The starting design is an antibody Fv modelled against a helix-turn-helix transcriptional regulator from Hyphomicrobiales. Its light chain rests mostly against target helices, while its heavy chain mainly meets loops.

Target: MITPAQCRAARATLDWSQQQLAEASKIGNATIRNFESGKSSPQNATLDVLRRALEAAGIVFLADGEQADGGPGVRLAKR

Starting design: VH: QVQLQESGPGLVKPSQTLSLTCTVSAYSSNSKLNYNWIRQHPGKGLEWIGYIKLSGFTVYNPSLKSRVTISRDTSKNQFSLKLSSVTAADTAVYYCARGDSEKGLDSWGQGTTLTVSS VL: DIQMTQSPSSLSASVGDRVTITCRASQNIASFLAWYQQKPGKVPKPLIYSASNLQSGVPSRFSGSGSGTDFTLTISSLQPEDVATYFCHQYFADPLTFGAGTKLELK

The two are predicted to dock like this:
């Protein structure tokens, strides 16, 4: 499941506003805003829809330690 | 309002490398902007070639990726296209354009014709 | 790749007619759709961005609608200066793509 931080990072990589993600995913802007700010935990089905919209636009989500082909990106280092 | 102007040789022989430059009136500090090359074959539609961002990040059309390099020179307010191993199929009008995720390609150059001829 | 299918490929209409041009995306592109007008020998001119937003300086007889996969450009009352080829363009995902164009002529 994507996290709030991953969603914000994916949008920033695409240079999308929350409203543009809302239009691409058909998820309400308020739902996205509350998820990204940590105010709510949407159902897994909703998170999957957000993830799929971001992937359709070209985002590659990585599991911890996973490597995959793609363009330049950023990753939080392990402690 | 940004102004863009293409420049290049007009004529290139087959198998050579096409080199075009776009001069931009001023680069914006806005890192969201992308600087694009588009071409239009005679009597046909528009084909996106690729873009570069001020950071140097590039994205290319997969159909051309093996032959294309886009670069920029921020000190000269320029970005450039190199297309290698040209054939007659590369004859087109070449445009540079600036865009972003909000407005798409909202500022275009006037275009420059490039002919590939023996 | 996201394919953009425009229809019709060409049309003829009279001054004063309502003209409708359509564009279909091969997948959901939300509202990341622009329209361009290209007159013979000229560079494409931006008309519409985000599917429905009129670019500055574009006459109000032009309008755009749609979201997702189906989009429409409308000219409410055709003028002689509107003779041009019209292109749609998606900027949802790389590679950026265009429709093949719709050539609009006067009867």
């Amino acid at each position: 499941m994507i996290t709030p931080a991953q969603c914000r990072a994916a949008r920033a990589t695409l240079d999308w506003s929350q409203q543009q993600l809302a239009e691409a995913s058909k998820i309400g802007n308020a739902t996205i805003r509350n998820f990204e700010s940590g105010k709510s935990s949407p159902q897994n089905a909703t998170l999957d829809v957000l993830r799929r919209a971001l992937e359709a636009a070209g985002i590659v989500f990585l599991a911890d330690g996973e490597q995959a082909d793609g363009g330049p990106g950023v990753r939080l280092a392990k402690r | 309002q940004v102004q863009l102007q293409e420049s290049g040789p007009g004529l290139v022989k087959p198998s050579q490398t096409l080199s075009l430059t776009c001069t931009v009136s001023a680069y914006s500090s806005n890192s969201k902007l992308n600087y694009n090359w588009i071409r239009q074959h005679p009597g046909k539609g528009l084909e996106w070639i690729g873009y570069i961002k001020l950071s140097g990040f590039t994205v290319y059309n997969p159909s051309l990726k093996s032959r294309v390099t886009i670069s920029r020179d921020t000190s000269k307010n320029q970005f450039s296209l190199k297309l290698s191993s040209v054939t007659a199929a590369d004859t087109a009008v070449y445009y540079c354009a600036r865009g972003d995720s909000e407005k798409g390609l909202d500022s275009w150059g006037q275009g420059t014709t490039l002919t590939v001829s023996s | 790749d996201i394919q953009m299918t425009q229809s019709p490929s060409s049309l003829s209409a009279s001054v004063g007619d309502r003209v409708t041009i359509t564009c279909r995306a091969s997948q959901n592109i939300a509202s990341f759709l622009a329209w361009y007008q290209q007159k013979p020998g000229k560079v494409p001119k931006p008309l519409i961005y985000s599917a429905s937003n009129l670019q500055s300086g574009v006459p109000s007889r032009f309008s755009g609608s749609g979201s997702g996969t189906d989009f429409t450009l409308t000219i409410s009352s055709l003028q002689p200066e509107d003779v041009a080829t019209y292109f749609c363009h998606q900027y949802f995902a790389d590679p950026l793509t265009f429709g093949a164009g719709t050539k609009l002529e006067l009867k």

Every structure and effect here is computed rather than measured, with each effect reflecting how a model rates the predicted interface. Numbering is sequential along each chain.

In the light chain, CDR-L1 sets A30 against target E23 and A24, and F32 against target W16 and Q20. CDR-L3 lays F92 across target W16, A56 and A57, with light-chain A93 also touching target A57. In the heavy chain, K32 of CDR-H1 meets target D15, and F57 of CDR-H2 covers target P72. S101 of CDR-H3 hydrogen-bonds to the backbone of target D15 and, through its own backbone, to target Q20.

What does light-chain F32I do, replacing the ring that lies against target W16 and Q20?

Predicted affinity decreases, and the substitution is dropped. The design cannot be placed reliably, so its contacts are unknown, but a branched isoleucine probably covers tryptophan less well than a flat aromatic ring does.

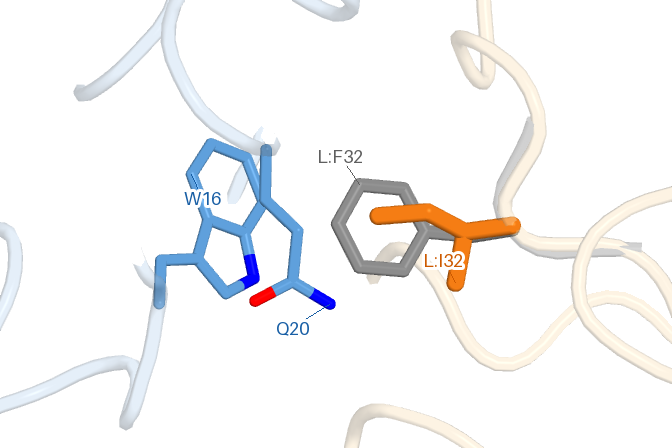
Light-chain F32I is overlaid on the earlier pose near target W16 and Q20, with the old side chain gray, the new one orange and target residues blue. In every panel, a dashed line is a polar contact in that particular model; some don't hold up in repeat predictions, and the text doesn't count them.

Heavy-chain L33 has no lasting target contact, while light-chain A93 touches target A57. How do heavy-chain L33I and light-chain A93S fare together?

The pair decreases predicted affinity and leaves the pose uncertain. A hydroxyl may suit the target's methyl group poorly, though the isoleucine could also disturb CDR-H1.

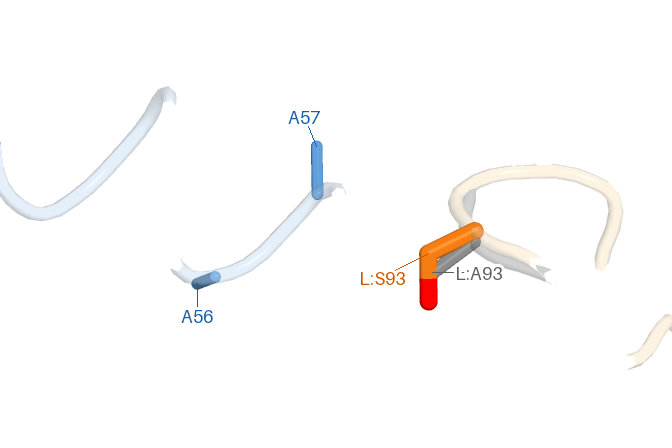
Light-chain A93S is overlaid on the earlier pose beside target A56 and A57.

What if light-chain A30G and A93G trim the alanines that meet target E23 and A24, and target A57, respectively?

Predicted affinity decreases, with no dependable pose. Glycine removes a methyl group and loosens the backbone, and either could be costly at either site.

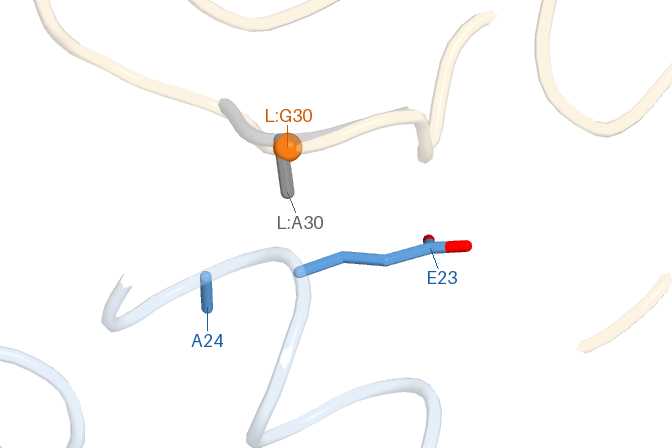
Light-chain A30G is overlaid on the earlier pose beside target E23 and A24.

Heavy-chain F57 covers target P72, and light-chain F92 spans target W16, A56 and A57. What follows from heavy-chain F57L with light-chain F92I?

The result is a decrease in predicted affinity and an unresolved binding mode. Both replacements are hydrophobic, which suggests that ring shape or size matters in at least one place.

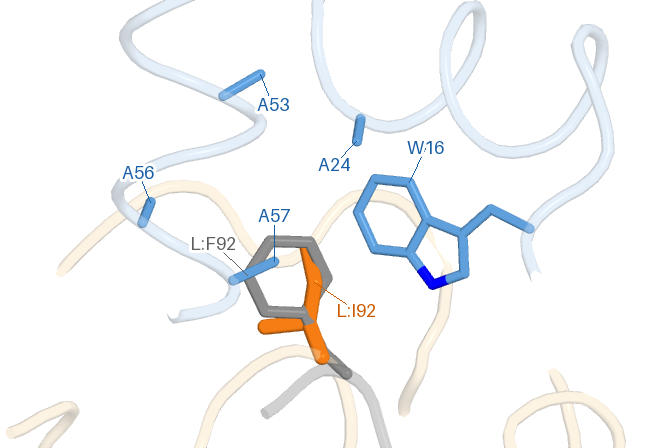
Light-chain F92I is shown with target W16, A24, A53, A56 and A57.

How does the design respond to heavy-chain K32N, at the lysine touching target D15, plus light-chain F32V, at the ring against target W16 and Q20?

Its predicted affinity decreases, and its placement is unclear. Valine may share isoleucine's shortcoming at this site, and losing a positive charge near the aspartate could add to the cost.

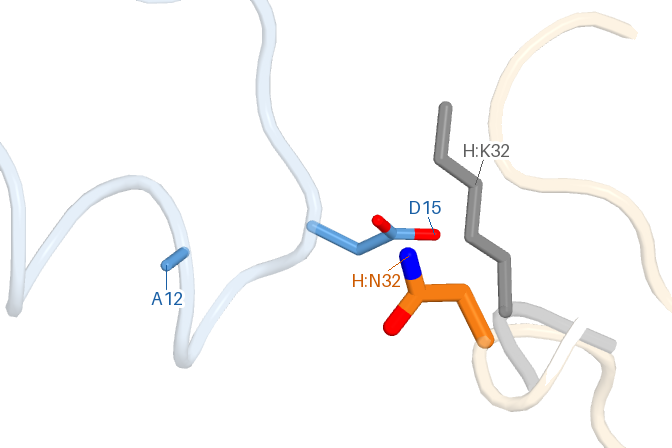
Heavy-chain K32N is overlaid on the earlier pose near target A12 and D15.

Heavy-chain S101 hydrogen-bonds to target D15 and Q20, while light-chain F92 lies on target W16, A56 and A57. What comes of heavy-chain S101T with light-chain F92E?

Predicted affinity decreases, and no trustworthy pose emerges. A carboxylate on a nonpolar patch is a plausible penalty, but this design cannot separate the two substitutions.

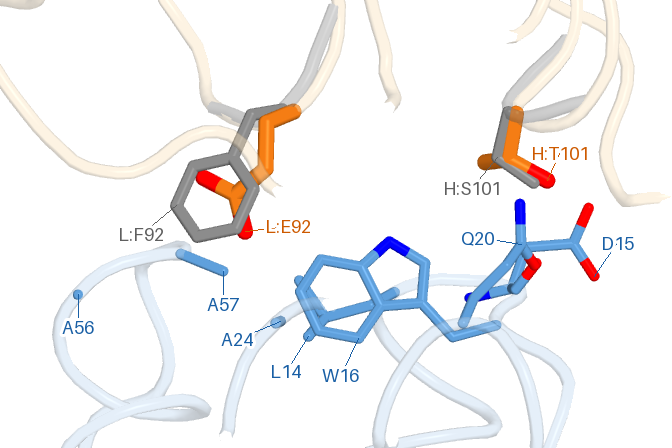
Light-chain F92E and heavy-chain S101T are overlaid on the earlier pose near target D15, W16, Q20, A56 and A57.

What about heavy-chain S101T alone, at that same serine bonded to target D15 and Q20?

It also decreases predicted affinity, leaving the contacts undetermined. Threonine keeps the hydroxyl, so its extra methyl group may crowd a tight site or distort the loop.

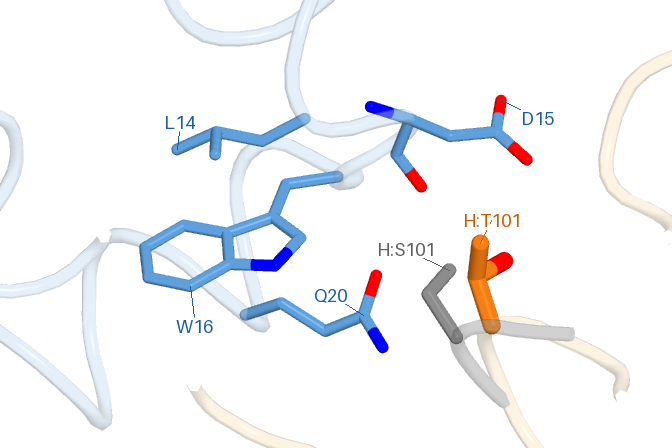
Heavy-chain S101T is overlaid on the earlier pose beside target L14, D15, W16 and Q20.

What happens when light-chain A93E replaces the alanine resting on target A57?

Predicted affinity decreases, and the pose is in doubt. A long, charged side chain seems ill suited to this small nonpolar contact.

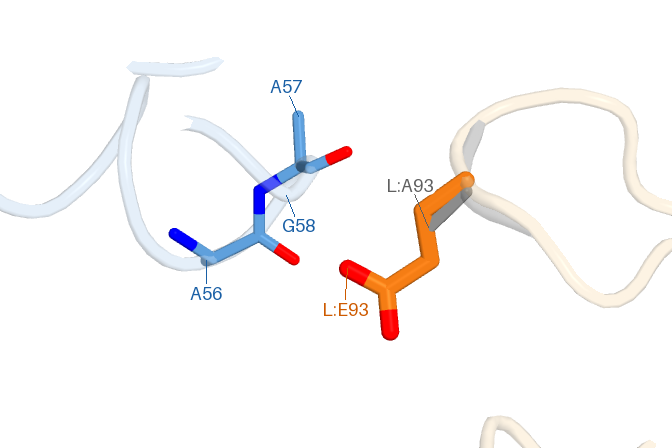
Light-chain A93E is overlaid on the earlier pose near target A56, A57 and G58.

Heavy-chain E102 only grazes target Q20, whereas light-chain F92 covers target W16, A56 and A57. How does heavy-chain E102P with light-chain F92L compare?

This design shows a decrease in predicted affinity and has no settled pose. Proline may constrain CDR-H3 awkwardly, or leucine may cover less than the ring did. The starting design remains the best so far.

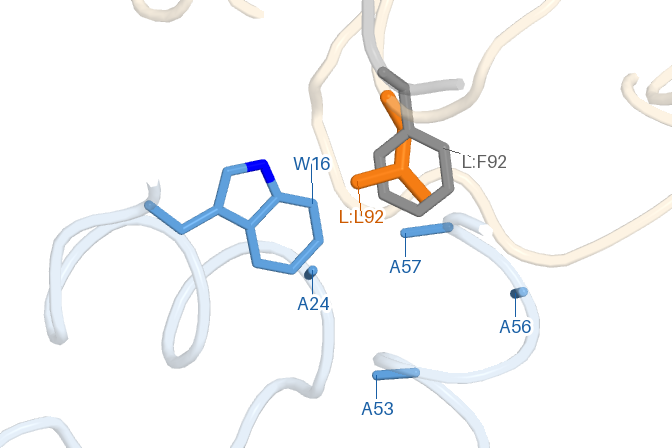
Light-chain F92L is shown with target W16, A24, A53, A56 and A57.

What is the effect of heavy-chain D100S, at a CDR-H3 aspartate with no persistent target contact?

Predicted affinity increases, and this becomes the best design so far. The serine makes no persistent contact either, so contacts do not explain the gain. Removing a negative charge might ease the approach to target D15.

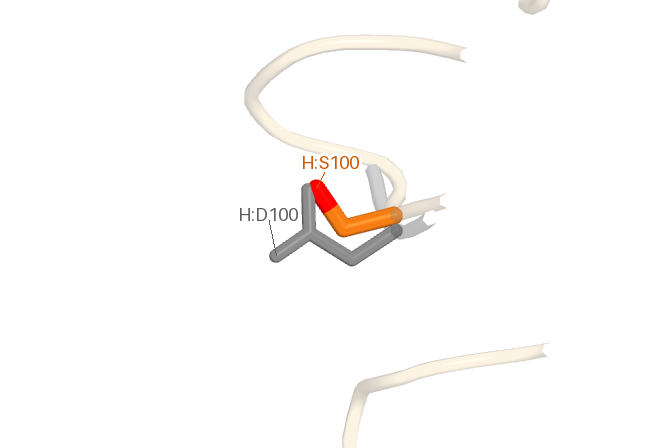
Heavy-chain D100S is shown, with no target residue close enough to draw.

With that serine carried forward, what does light-chain F92Y do to the ring lying on target W16, A56 and A57?

Predicted affinity decreases sharply, so phenylalanine stays. There is no reliable pose to inspect, but the only addition is a hydroxyl, which may lack room or a hydrogen-bond partner on this patch.

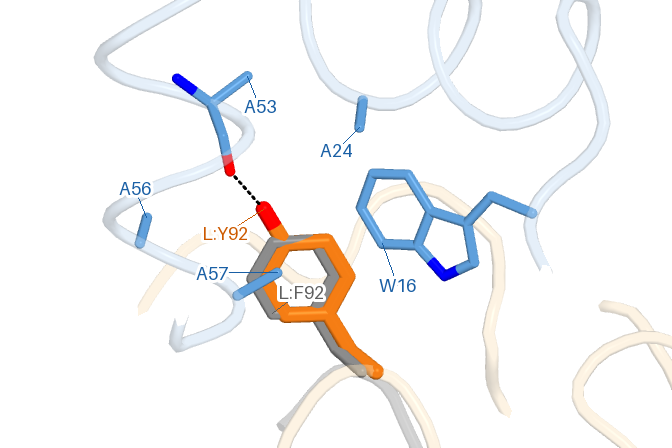
Light-chain F92Y is shown with target W16, A24, A53, A56 and A57.

Heavy-chain S101 bonds to target D15 and Q20, and light-chain A30 meets target E23 and A24. What results from heavy-chain S101H with light-chain A30G?

A large decrease in predicted affinity results, with an uncertain pose, and neither substitution is kept. Histidine may be too bulky, as threonine seemed to be, although the glycine could share the blame.

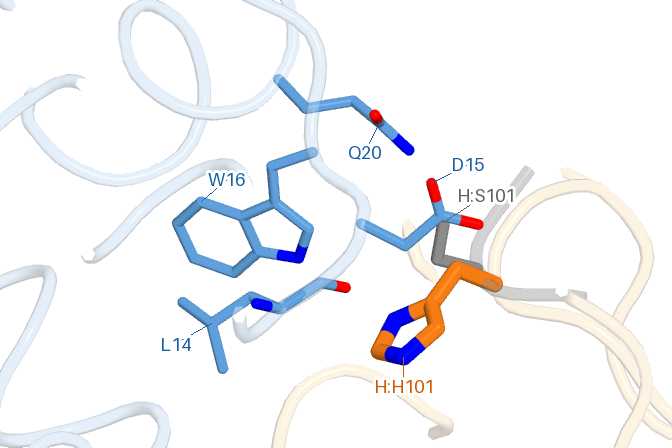
Heavy-chain S101H is shown with target L14, D15, W16 and Q20.

Heavy-chain N34 has no regular contact with the target, while heavy-chain S101 bonds to target D15 and Q20. How do heavy-chain N34R and S101A perform together?

Predicted affinity increases greatly, making this the best design so far. The arginine forms a salt bridge with target D15 and a hydrogen bond to the backbone of target L14. The alanine gives up serine's bond to target D15 but rests against that residue, and it keeps the backbone bond to target Q20. Arginine's reach and charge probably suit this acidic loop, while alanine is small enough to fit beside it. Neither substitution is tested alone, so the gain belongs to the pair.

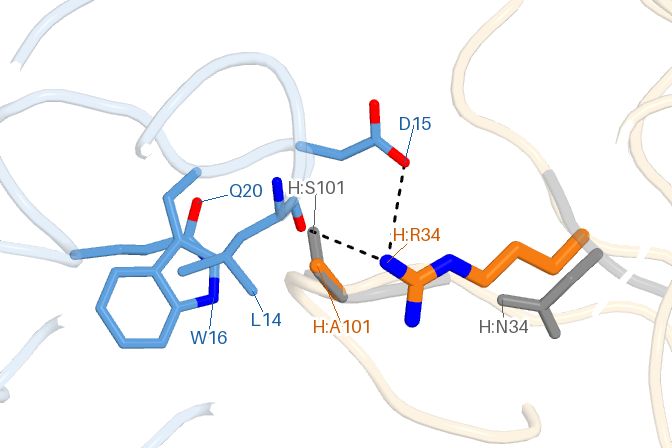
Heavy-chain S101A and N34R are shown with target L14, D15, W16 and Q20.

Building on that design, what do light-chain D94A and L96Q do at two CDR-L3 positions without stable target contacts?

They increase predicted affinity, and both are carried forward. Neither new residue holds a contact with the target, leaving the gain unexplained. Less negative charge or an altered loop shape might contribute.

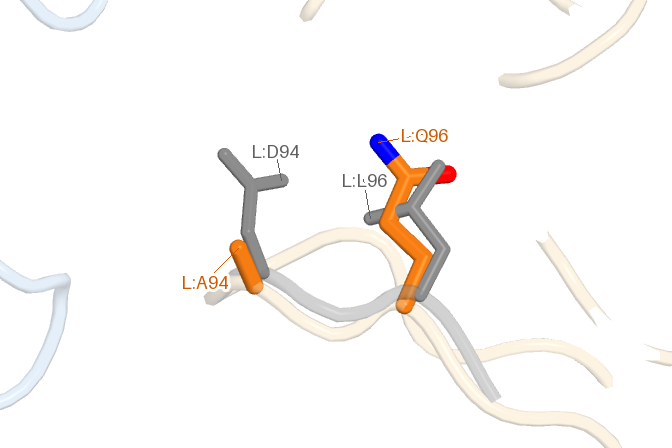
Light-chain D94A and L96Q are shown, with no target residue close enough to draw.

Heavy-chain K32 touches target D15, and light-chain F92 spans target W16, A56 and A57. Where does heavy-chain K32F with light-chain F92Y lead?

Against the best design so far, predicted affinity decreases steeply and the pose becomes unreliable, so both are dropped. The tyrosine is costly on its own in an earlier design, which leaves the effect of losing the lysine unclear.

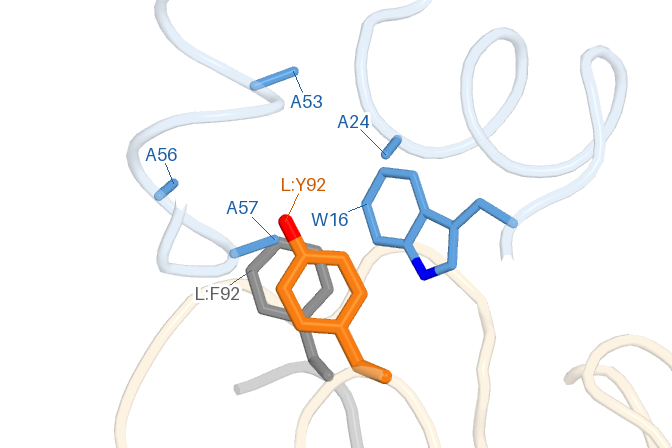
Light-chain F92Y is shown near target W16, A24, A53, A56 and A57.

What happens with light-chain F32P and A93S, which replace the ring against target W16 and Q20 and the alanine on target A57?

Predicted affinity decreases greatly, with no clear placement, and neither is kept. Proline removes the aromatic surface and may reshape CDR-L1, while serine could add a polar mismatch.

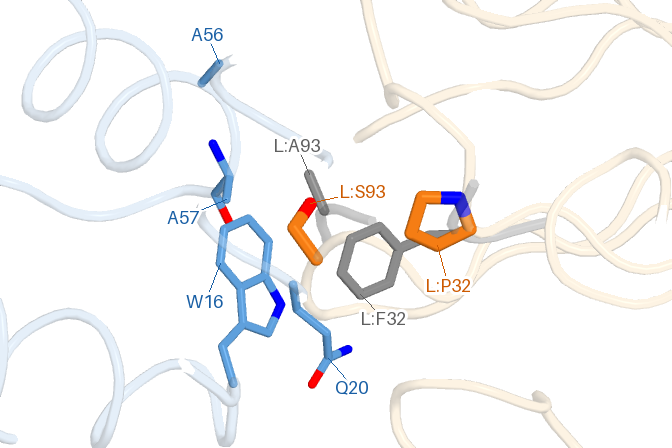
Light-chain F32P and A93S are shown with target W16, Q20, A56 and A57.

The best design overall carries heavy-chain N34R, D100S and S101A with light-chain D94A and L96Q. Its predicted affinity is far higher than that of the starting design, and its interface is modelled with confidence.

Final design: VH: QVQLQESGPGLVKPSQTLSLTCTVSAYSSNSKLRYNWIRQHPGKGLEWIGYIKLSGFTVYNPSLKSRVTISRDTSKNQFSLKLSSVTAADTAVYYCARGSAEKGLDSWGQGTTLTVSS VL: DIQMTQSPSSLSASVGDRVTITCRASQNIASFLAWYQQKPGKVPKPLIYSASNLQSGVPSRFSGSGSGTDFTLTISSLQPEDVATYFCHQYFAAPQTFGAGTKLELK

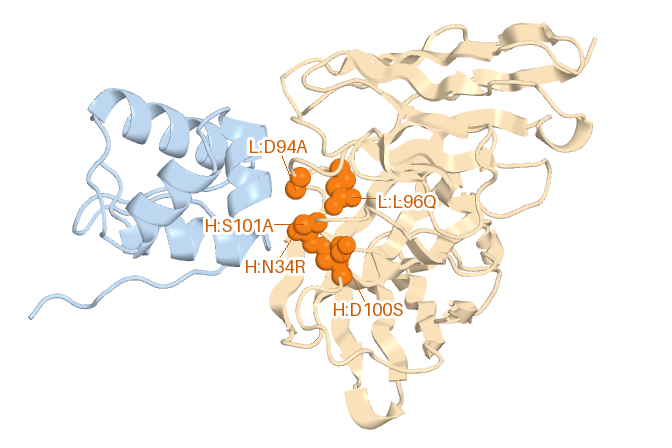
The whole final complex shows the target in pale blue and the binder in pale orange, with side chains that differ from the start as orange spheres.

For this target, the predictions favor positive charge around target D15. Heavy-chain R34 and K53 both form salt bridges with it in the final model, and heavy-chain K32 lies alongside. Heavy-chain position 101 appears to need a small side chain, alanine in the best design, with its backbone bonded to target Q20. Designs that shed the aspartates at heavy-chain 100 and light-chain 94 are also favored, though the latter is tested only with light-chain L96Q.

On the nonpolar surface, the predictions favor phenylalanines at light-chain 32 and 92 around target W16, and alanine at light-chain 93 against target A57. Light-chain A30 on target A24 and heavy-chain F57 on target P72 complete the interface, although neither is varied alone. The predictions argue against trading the rings for aliphatic side chains, adding polarity at light-chain 92 or 93, trimming both light-chain contact alanines to glycine, or adding bulk at heavy-chain 101.